The starting design is a nanobody modelled against a DUF3168 domain-containing protein from Pectobacterium. All structures and binding effects here are computed predictions, not experimental findings.

Target sequence: MTETDIYPLISDLANGHVYPYIIPLNSEGEPAISPPWIVFSFVSQPSADVLCGPAETTSSVQFDVYAKTIAQAREISNEVIAALLPLAPGNQMLTHGHDSDTGLYRTTAELQFID

Starting design: AVQLQASGGGFVQPGGSLRLSCAASGFTVDYLAMGWFRQAPGKEREFVSAIKGFFDTTYYADSVKGRFTISRDNSKNTVYLQMNSLRAEDTATYYCARSEGAAEGTVRSPSGVDVWGQGTQVTVSS

Computed backbone of the complex, before any changes:
């Protein structure tokens, strides 16, 4: 599983501001887009051997939603989870916070996928 | 100042080709939603093509699919529209645009545009 398996399912969320790993930045190193936005990252991809076939790969993917309000961040995170249901995600965990550097609220969803 | 400068228009016979260029200044085109719209006399401005995101996802109006190709060169901060197999109905003023959002419905809509370039004229006639 790679970024190209995830992106098409969520690419229209957060007004289309969906990026792997880093958002677009301007020459001053500040966001070149307005919130809300989604950043997603593959945080681990361990493989397990099987007796008679290709190894199964587990992917842990983190989805960080940034928004001006916690309600919007939570709503968009729920939309991300719903859009990814066709991939049968497991072991979801949600964390909420506020990023003082950006002044934005953040909801982080970590999902696991087996392929 | 944020600006878009479109160029490369001209006169061409049916079946010919042109390449439009859109040079950006005041921001970088990298990853952002950029596109082309066109307007024929007496008509509303219509979507032609867009490119967005880390993977250079592309969209095309049905009338241009297979004939037009959008691309970008981040080292030149420029978006291109290669127009092949041109037809009389492609005659229009072509406008480069930056979209405020990047969802497909937004990039296809003139109301989703936050920066317009000046137009470049494309005329297809024998």
């Amino acid at each position: 599983m790679t970024e190209t398996d995830i992106y098409p399912l969520i690419s229209d969320l957060a007004n289309g501001h969906v990026y792997p790993y880093i958002i677009p930045l301007n020459s001053e190193g500040e966001p070149a887009i307005s919130p809300p936005w989604i950043v997603f990252s593959f945080v681990s991809q361990p493989s397990a051997d099987v007796l008679c076939g290709p190894a199964e790969t587990t992917s842990s993917v983190q989805f960080d939603v940034y928004a001006k309000t916690i309600a919007q961040a939570r709503e968009i995170s729920n939309e991300v989870i719903a859009a990814l249901l066709p991939l049968a995600p497991g072991n979801q965990m949600l964390t909420h916070g506020h990023d003082s550097d950006t002044g934005l609220y953040r909801t982080t969803a970590e999902l696991q996928f087996i392929d | 100042a944020v600006q878009l400068q479109a160029s490369g228009g001209g006169f061409v016979q049916p079946g010919g080709s042109l390449r439009l260029s859109c040079a950006a200044s005041g921001f970088t085109v990298d990853y952002l939603a950029m596109g082309w719209f066109r307007q024929a006399p007496g008509k509303e401005r219509e979507f032609v093509s867009a490119i967005k995101g880390f993977f250079d996802t592309t969209y095309y109006a049905d009338s241009v699919k297979g004939r037009f190709t959008i691309s970008r060169d981040n080292s030149k901060n420029t978006v291109y529209l290669q127009m092949n197999s041109l037809r009389a109905e492609d005659t229009a003023t072509y406008y480069c645009a930056r979209s405020e959002g990047a969802a497909e419905g937004t990039v296809r809509s003139p109301s989703g545009v936050d920066v317009w370039g000046q137009g470049t004229q494309v005329t297809v006639s024998s």

Numbering is sequential along each chain, with no antibody scheme. In the binder's CDR1, Y31 lies against target Y19 and P24, and L32 also meets P24. In CDR2, K52 forms a salt bridge with target D12, F54 rests on target P20, and F55 covers the target's helical residues E3, T4 and Y7.

In CDR3, E100 hydrogen-bonds to target N15, while A102 and A103 bond to that residue backbone to backbone and touch target G16 and D12, respectively. The backbone of binder E104 bonds to D12, bringing like charges close together.

Each step changes the reference, meaning the best design so far.

## Step 1: V29I

Binder V29, in CDR1, has no lasting contact with the target. Would you expect V29I to help this binder engage?

Yes, it is predicted to help, and I29 enters the reference. Isoleucine makes no lasting target contact either, so the contacts do not explain the gain. Its extra carbon may improve packing within the loop.

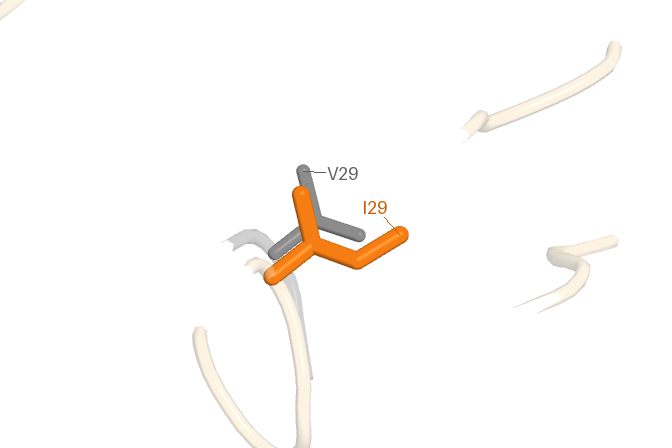
V29I, with the old side chain gray and the new one orange; target residues, blue in close-ups, are too distant to be drawn here. In every panel, a dashed line is a polar contact in that particular model; only those that persist from model to model count as bonds in the text.

## Step 2: L32A

Binder L32, also in CDR1, leans on target P24. Is L32A an upgrade over the reference for binding?

No, it is a large predicted downgrade, and L32 stays. The variant cannot be placed on the target with confidence. Alanine's methyl group probably falls short of the proline ring, giving up a nonpolar contact.

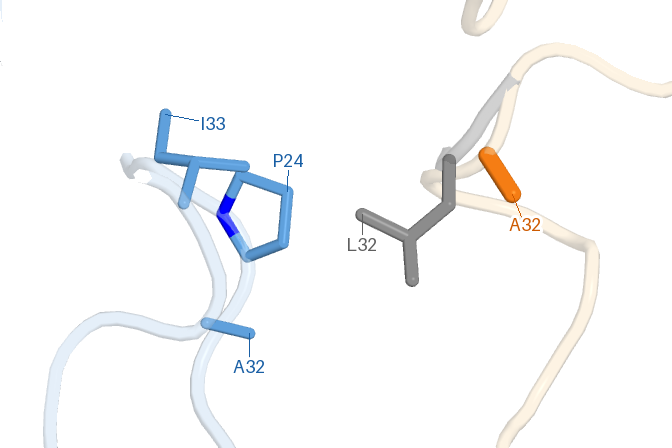
Binder L32A beside target P24, A32 and I33.

## Step 3: F55V

In the reference, F55 of CDR2 lies across target E3, T4, Y7 and P20. How would you describe the impact of F55V on binding?

Strongly negative, by prediction, so F55 is kept. No dependable bound arrangement emerges. A short, branched valine probably cannot span the target's helix and neighbouring strand as the phenyl ring does.

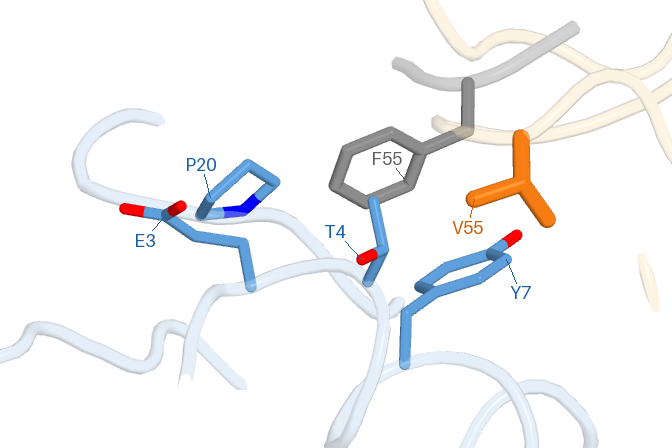
Binder F55V with target E3, T4, Y7 and P20.

## Step 4: F55I

Isoleucine now replaces the same ring over target E3, T4, Y7 and P20. Would you expect F55I to help engagement?

No, it is expected to hinder it severely, and the reference stands. I55 touches only T4 and Y7. Binder F54 picks up target E3 and Y7, and K52 gains a hydrogen bond to the backbone of target S11, but binder E104 loses its backbone bond to D12. The rearrangement apparently cannot make up for a broad, flat ring.

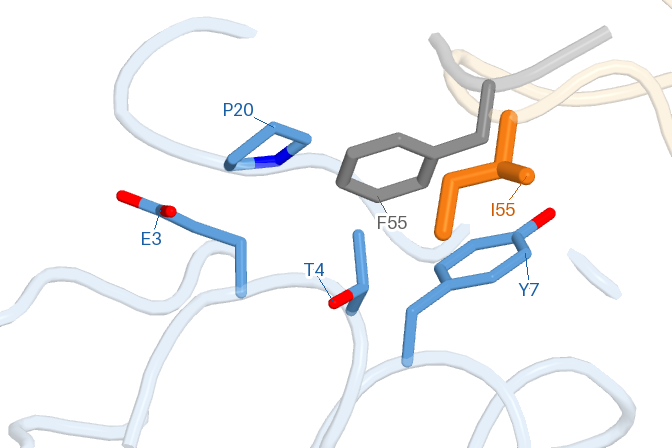
Binder F55I with target E3, T4, Y7 and P20.

## Step 5: K52Q

Binder K52, in CDR2, pairs its positive charge with D12 on a target helix. Is K52Q an upgrade for binding?

No, it is modelled as a steep downgrade, so lysine remains. The binder's position becomes uncertain. Neutral glutamine can form hydrogen bonds but no salt bridge, and losing the charge may also expose repulsion between target D12 and binder E104.

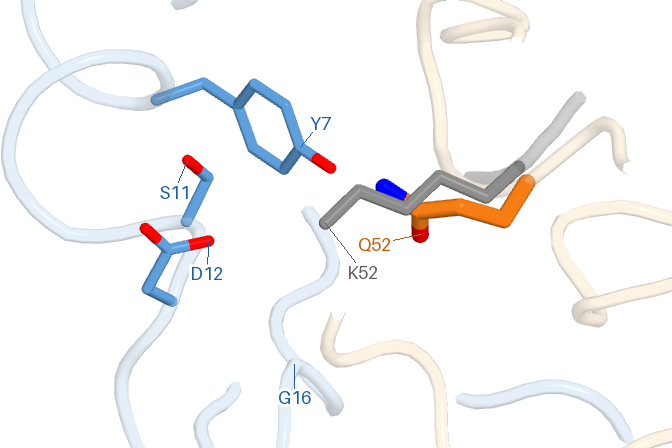
Binder K52Q near target Y7, S11, D12 and G16.

## Step 6: E100S

In the current reference, E100 of CDR3 makes a backbone hydrogen bond to target H17. What impact would E100S have on binding?

A heavily negative one is predicted, and E100 stays. No reliable complex is obtained. Serine has the same backbone groups, so that bond alone does not explain the loss. The glutamate side chain, which bonds to target N15 in the starting design, may help position the loop.

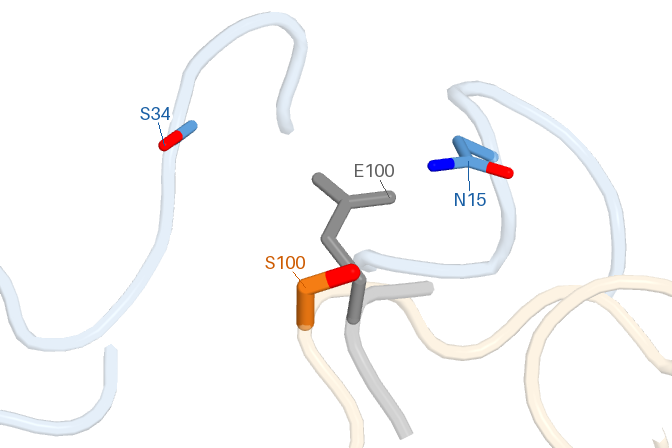
Binder E100S near target N15 and S34.

## Step 7: E100L

Leucine is nearer in size to binder E100, whose backbone bonds to target H17, but is nonpolar. Would you expect E100L to help the binder engage?

No, predicted engagement is far poorer, with no trustworthy placement, and the change is dropped. Since neither a small polar residue nor a larger hydrophobic one substitutes, glutamate's charge or polar reach probably matters.

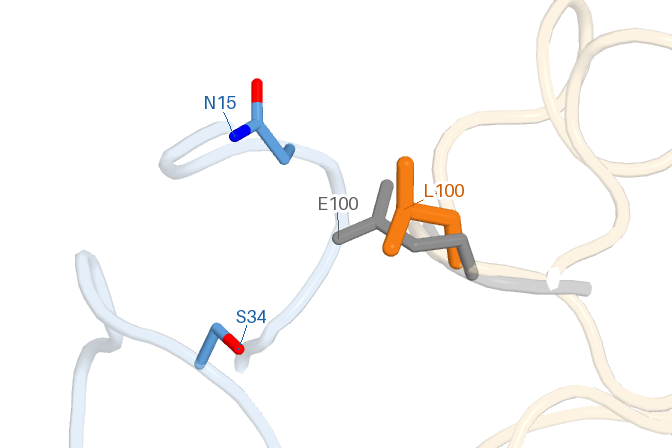
Binder E100L near target N15 and S34.

## Step 8: Y31S

Binder Y31, in CDR1, rests against target Y19 and P24. Is Y31S an upgrade over the reference for binding?

Yes, it is a predicted upgrade, and S31 joins I29 in the reference. Serine still touches Y19 and now makes a backbone hydrogen bond to it, though the P24 contact is absent in this model. Removing the bulky ring may let the backbone approach more closely.

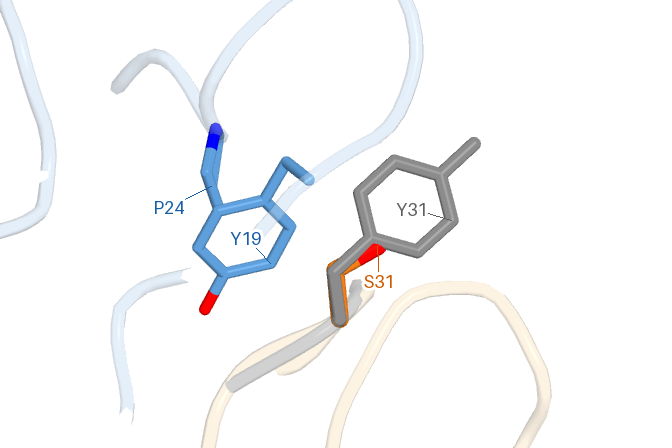
Binder Y31S beside target Y19 and P24.

## Step 9: A102F

Binder A102, in CDR3, sits against target G16 and bonds backbone to backbone with N15. How would you describe the impact of A102F on binding?

Sharply negative in the prediction, so A102 is retained. The variant finds no convincing position. A hydrogen bond between backbones holds the chains close, probably leaving too little room for a phenyl ring.

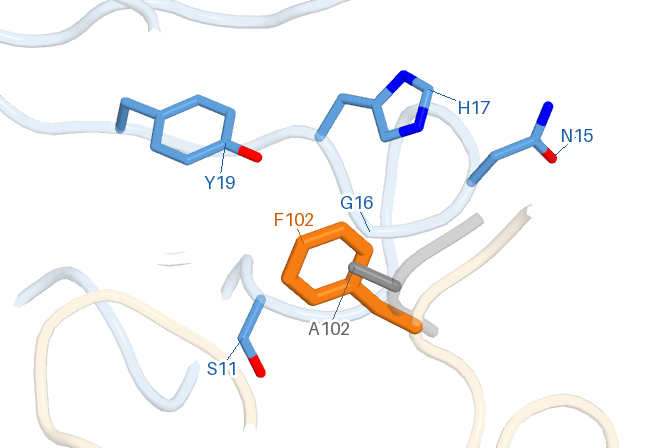
Binder A102F among target S11, N15, G16, H17 and Y19.

## Step 10: F55H

Binder F55 covers target E3, T4 and Y7 in the current reference. Would you expect F55H, which swaps one aromatic ring for another, to help engagement?

No, it is predicted to hinder it greatly, and F55 stays. How this variant would sit is unresolved. Histidine is flat but smaller and more polar. Together with valine and isoleucine, it suggests that the site needs both breadth and hydrophobicity.

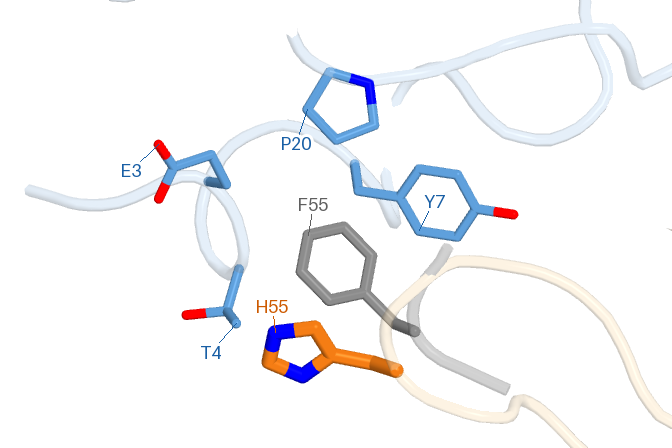
Binder F55H with target E3, T4, Y7 and P20.

## Step 11: A102V

Valine adds two methyl groups to binder A102, which touches target G16 and bonds to the backbone of N15. Is A102V an upgrade for binding?

No, the computed result is a major downgrade, leaving the reference as it is. No well-defined complex results. As with phenylalanine, crowding is the likely cause: even a modest branch near the backbone may push the loops apart.

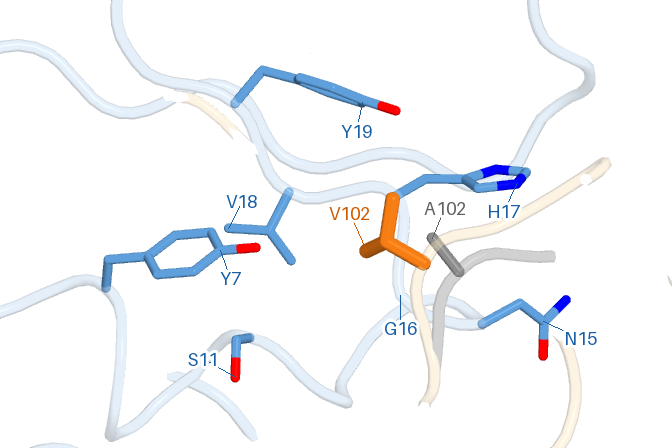
Binder A102V among target residues including N15, G16, H17 and Y19.

## Step 12: L32W

Binder L32 meets target P24, and aromatic rings often stack against proline. What impact would you expect L32W to have on binding?

The predicted impact is strongly negative, so leucine remains. The binder has no reliable placement. Tryptophan's rigid double ring may not fit beside this target loop, while the alanine result suggests that the space still needs filling.

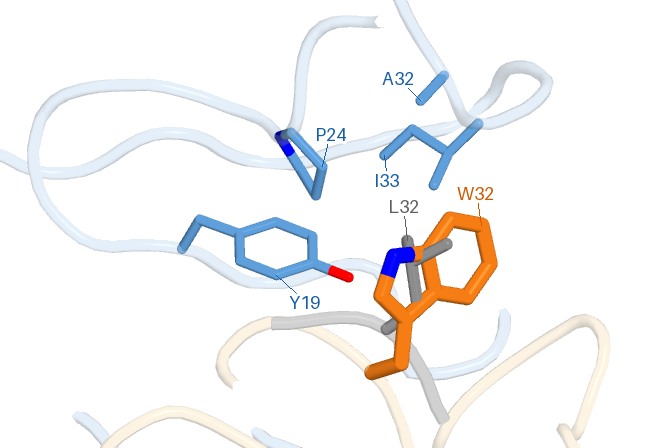
Binder L32W beside target Y19, P24, A32 and I33.

## Step 13: T28I

Binder T28, in CDR1, makes no persistent target contact. Would you expect T28I to help this binder engage?

Yes, the model indicates that it should, and I28 is carried forward with I29 and S31. Isoleucine settles against target loop residues N26 and S27. Trading a hydroxyl for a longer hydrocarbon branch probably extends the interface. Even polar residues offer carbon surfaces for such packing.

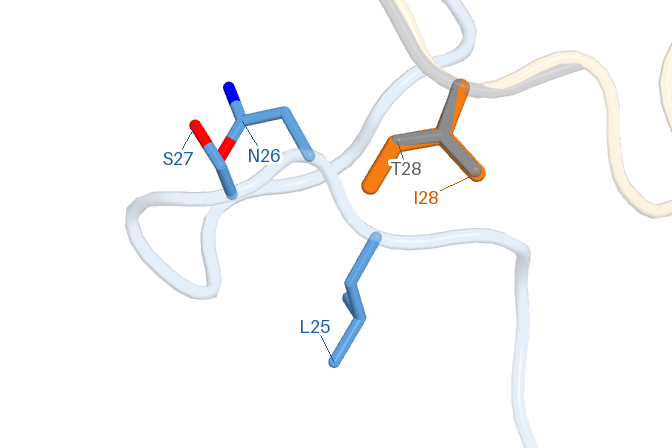
Binder T28I beside target L25, N26 and S27.

## Step 14: L32F

Binder L32 still rests on target P24, and phenylalanine offers a smaller ring than tryptophan. Is L32F an upgrade over the reference for binding?

No, a large downgrade is predicted, and the change is set aside. The bound arrangement is again uncertain. With alanine and both aromatic residues faring badly, the site seems to suit leucine's intermediate size and branched shape.

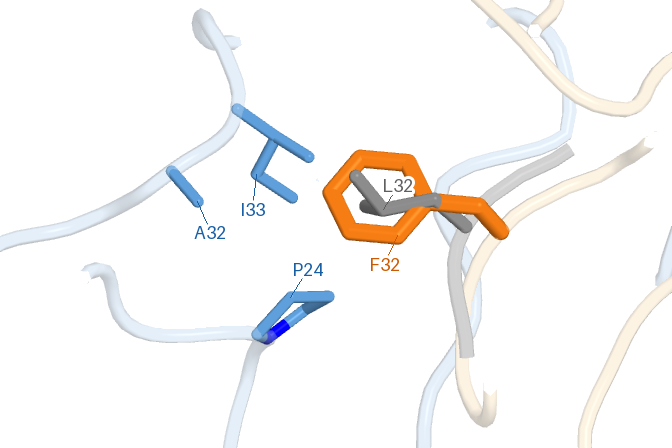
Binder L32F beside target P24, A32 and I33.

## Step 15: F54I

Binder F54, in CDR2, lies on P20 in a target strand. How would you describe the impact of F54I on binding?

Very negative, according to the prediction, so F54 stays. I54 still touches P20, so the contacts alone do not account for the drop. An aromatic face may fit the proline better, or help support neighbouring binder F55.

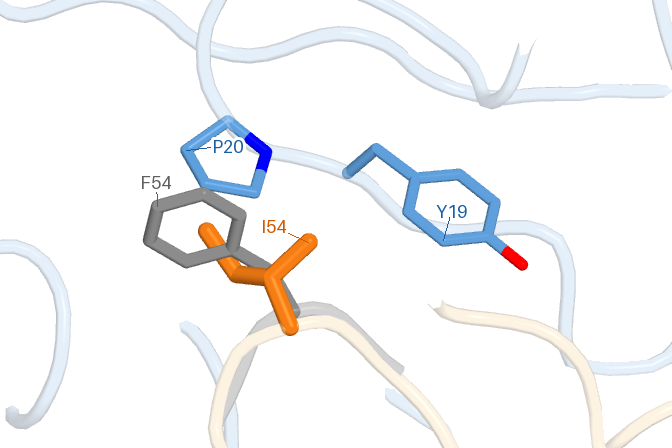
Binder F54I beside target Y19 and P20.

## Step 16: A102G

Glycine removes the methyl group of binder A102, the residue that meets target G16 and bonds to the backbone of N15. Would you expect A102G to help engagement?

No, it is predicted to hinder it, though less than valine or phenylalanine, and alanine is kept. G102 retains the backbone bond but loses the G16 contact. Binder A103 gains packing against target N15, and binder T106 a hydrogen bond to it. These apparently do not offset the missing methyl group or glycine's greater flexibility.

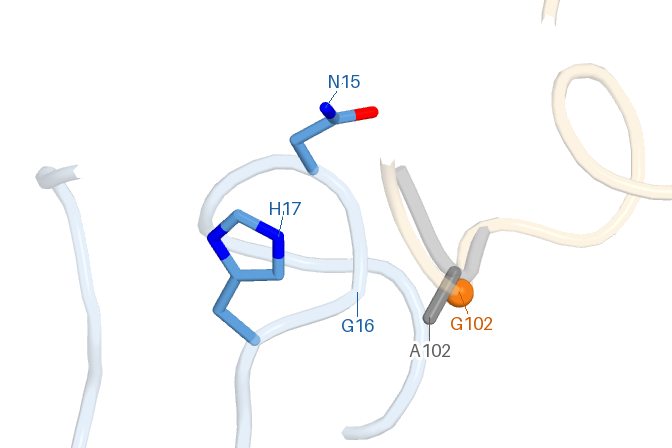
Binder A102G beside target N15, G16 and H17.

## The final design and what the target wants

The best design overall is T28I/V29I/Y31S. It is predicted to bind far better than the start, and its interface is modelled with confidence.

Final sequence: AVQLQASGGGFVQPGGSLRLSCAASGFIIDSLAMGWFRQAPGKEREFVSAIKGFFDTTYYADSVKGRFTISRDNSKNTVYLQMNSLRAEDTATYYCARSEGAAEGTVRSPSGVDVWGQGTQVTVSS

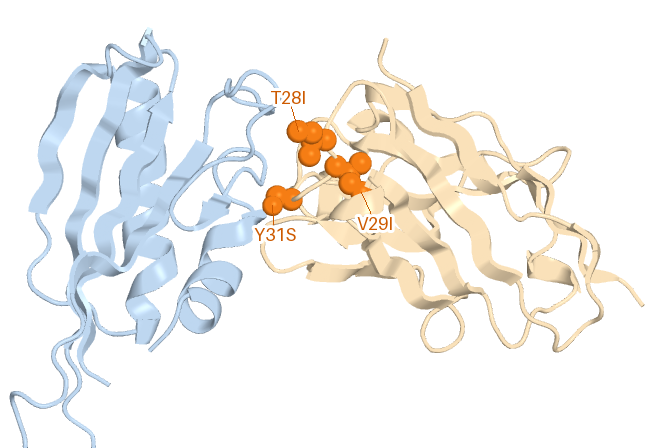
The final complex, with the target pale blue, the binder pale orange and the side chains changed by T28I/V29I/Y31S as orange spheres.

In the binder's CDR1, the predictions favor isoleucine at 28 against target N26 and S27, and isoleucine at 29 despite its lack of steady contact. They prefer serine to tyrosine at 31, where the final design makes a backbone bond to target Y19 and touches both Y19 and P24. Position 32 is best served by leucine on P24.

In CDR2, they favor a positive lysine at 52, which pairs with target D12 and bonds to the backbone of S11. Phenylalanine is preferred at 54, over target P20, and at 55, across target E3, T4, Y7 and P20.

In CDR3, they favor glutamate at 100 and alanine at 102, in a stretch whose backbone bonds to target D12, N15 and H17. Binder A103 and E104 share in those bonds, but their side chains are untested.

The predictions argue against alanine or aromatic rings at binder position 32, removing the charge at 52 or 100, and shrinking or removing the rings tested at 54 and 55. At 102 they favor just a methyl group, with added bulk costing more than its removal.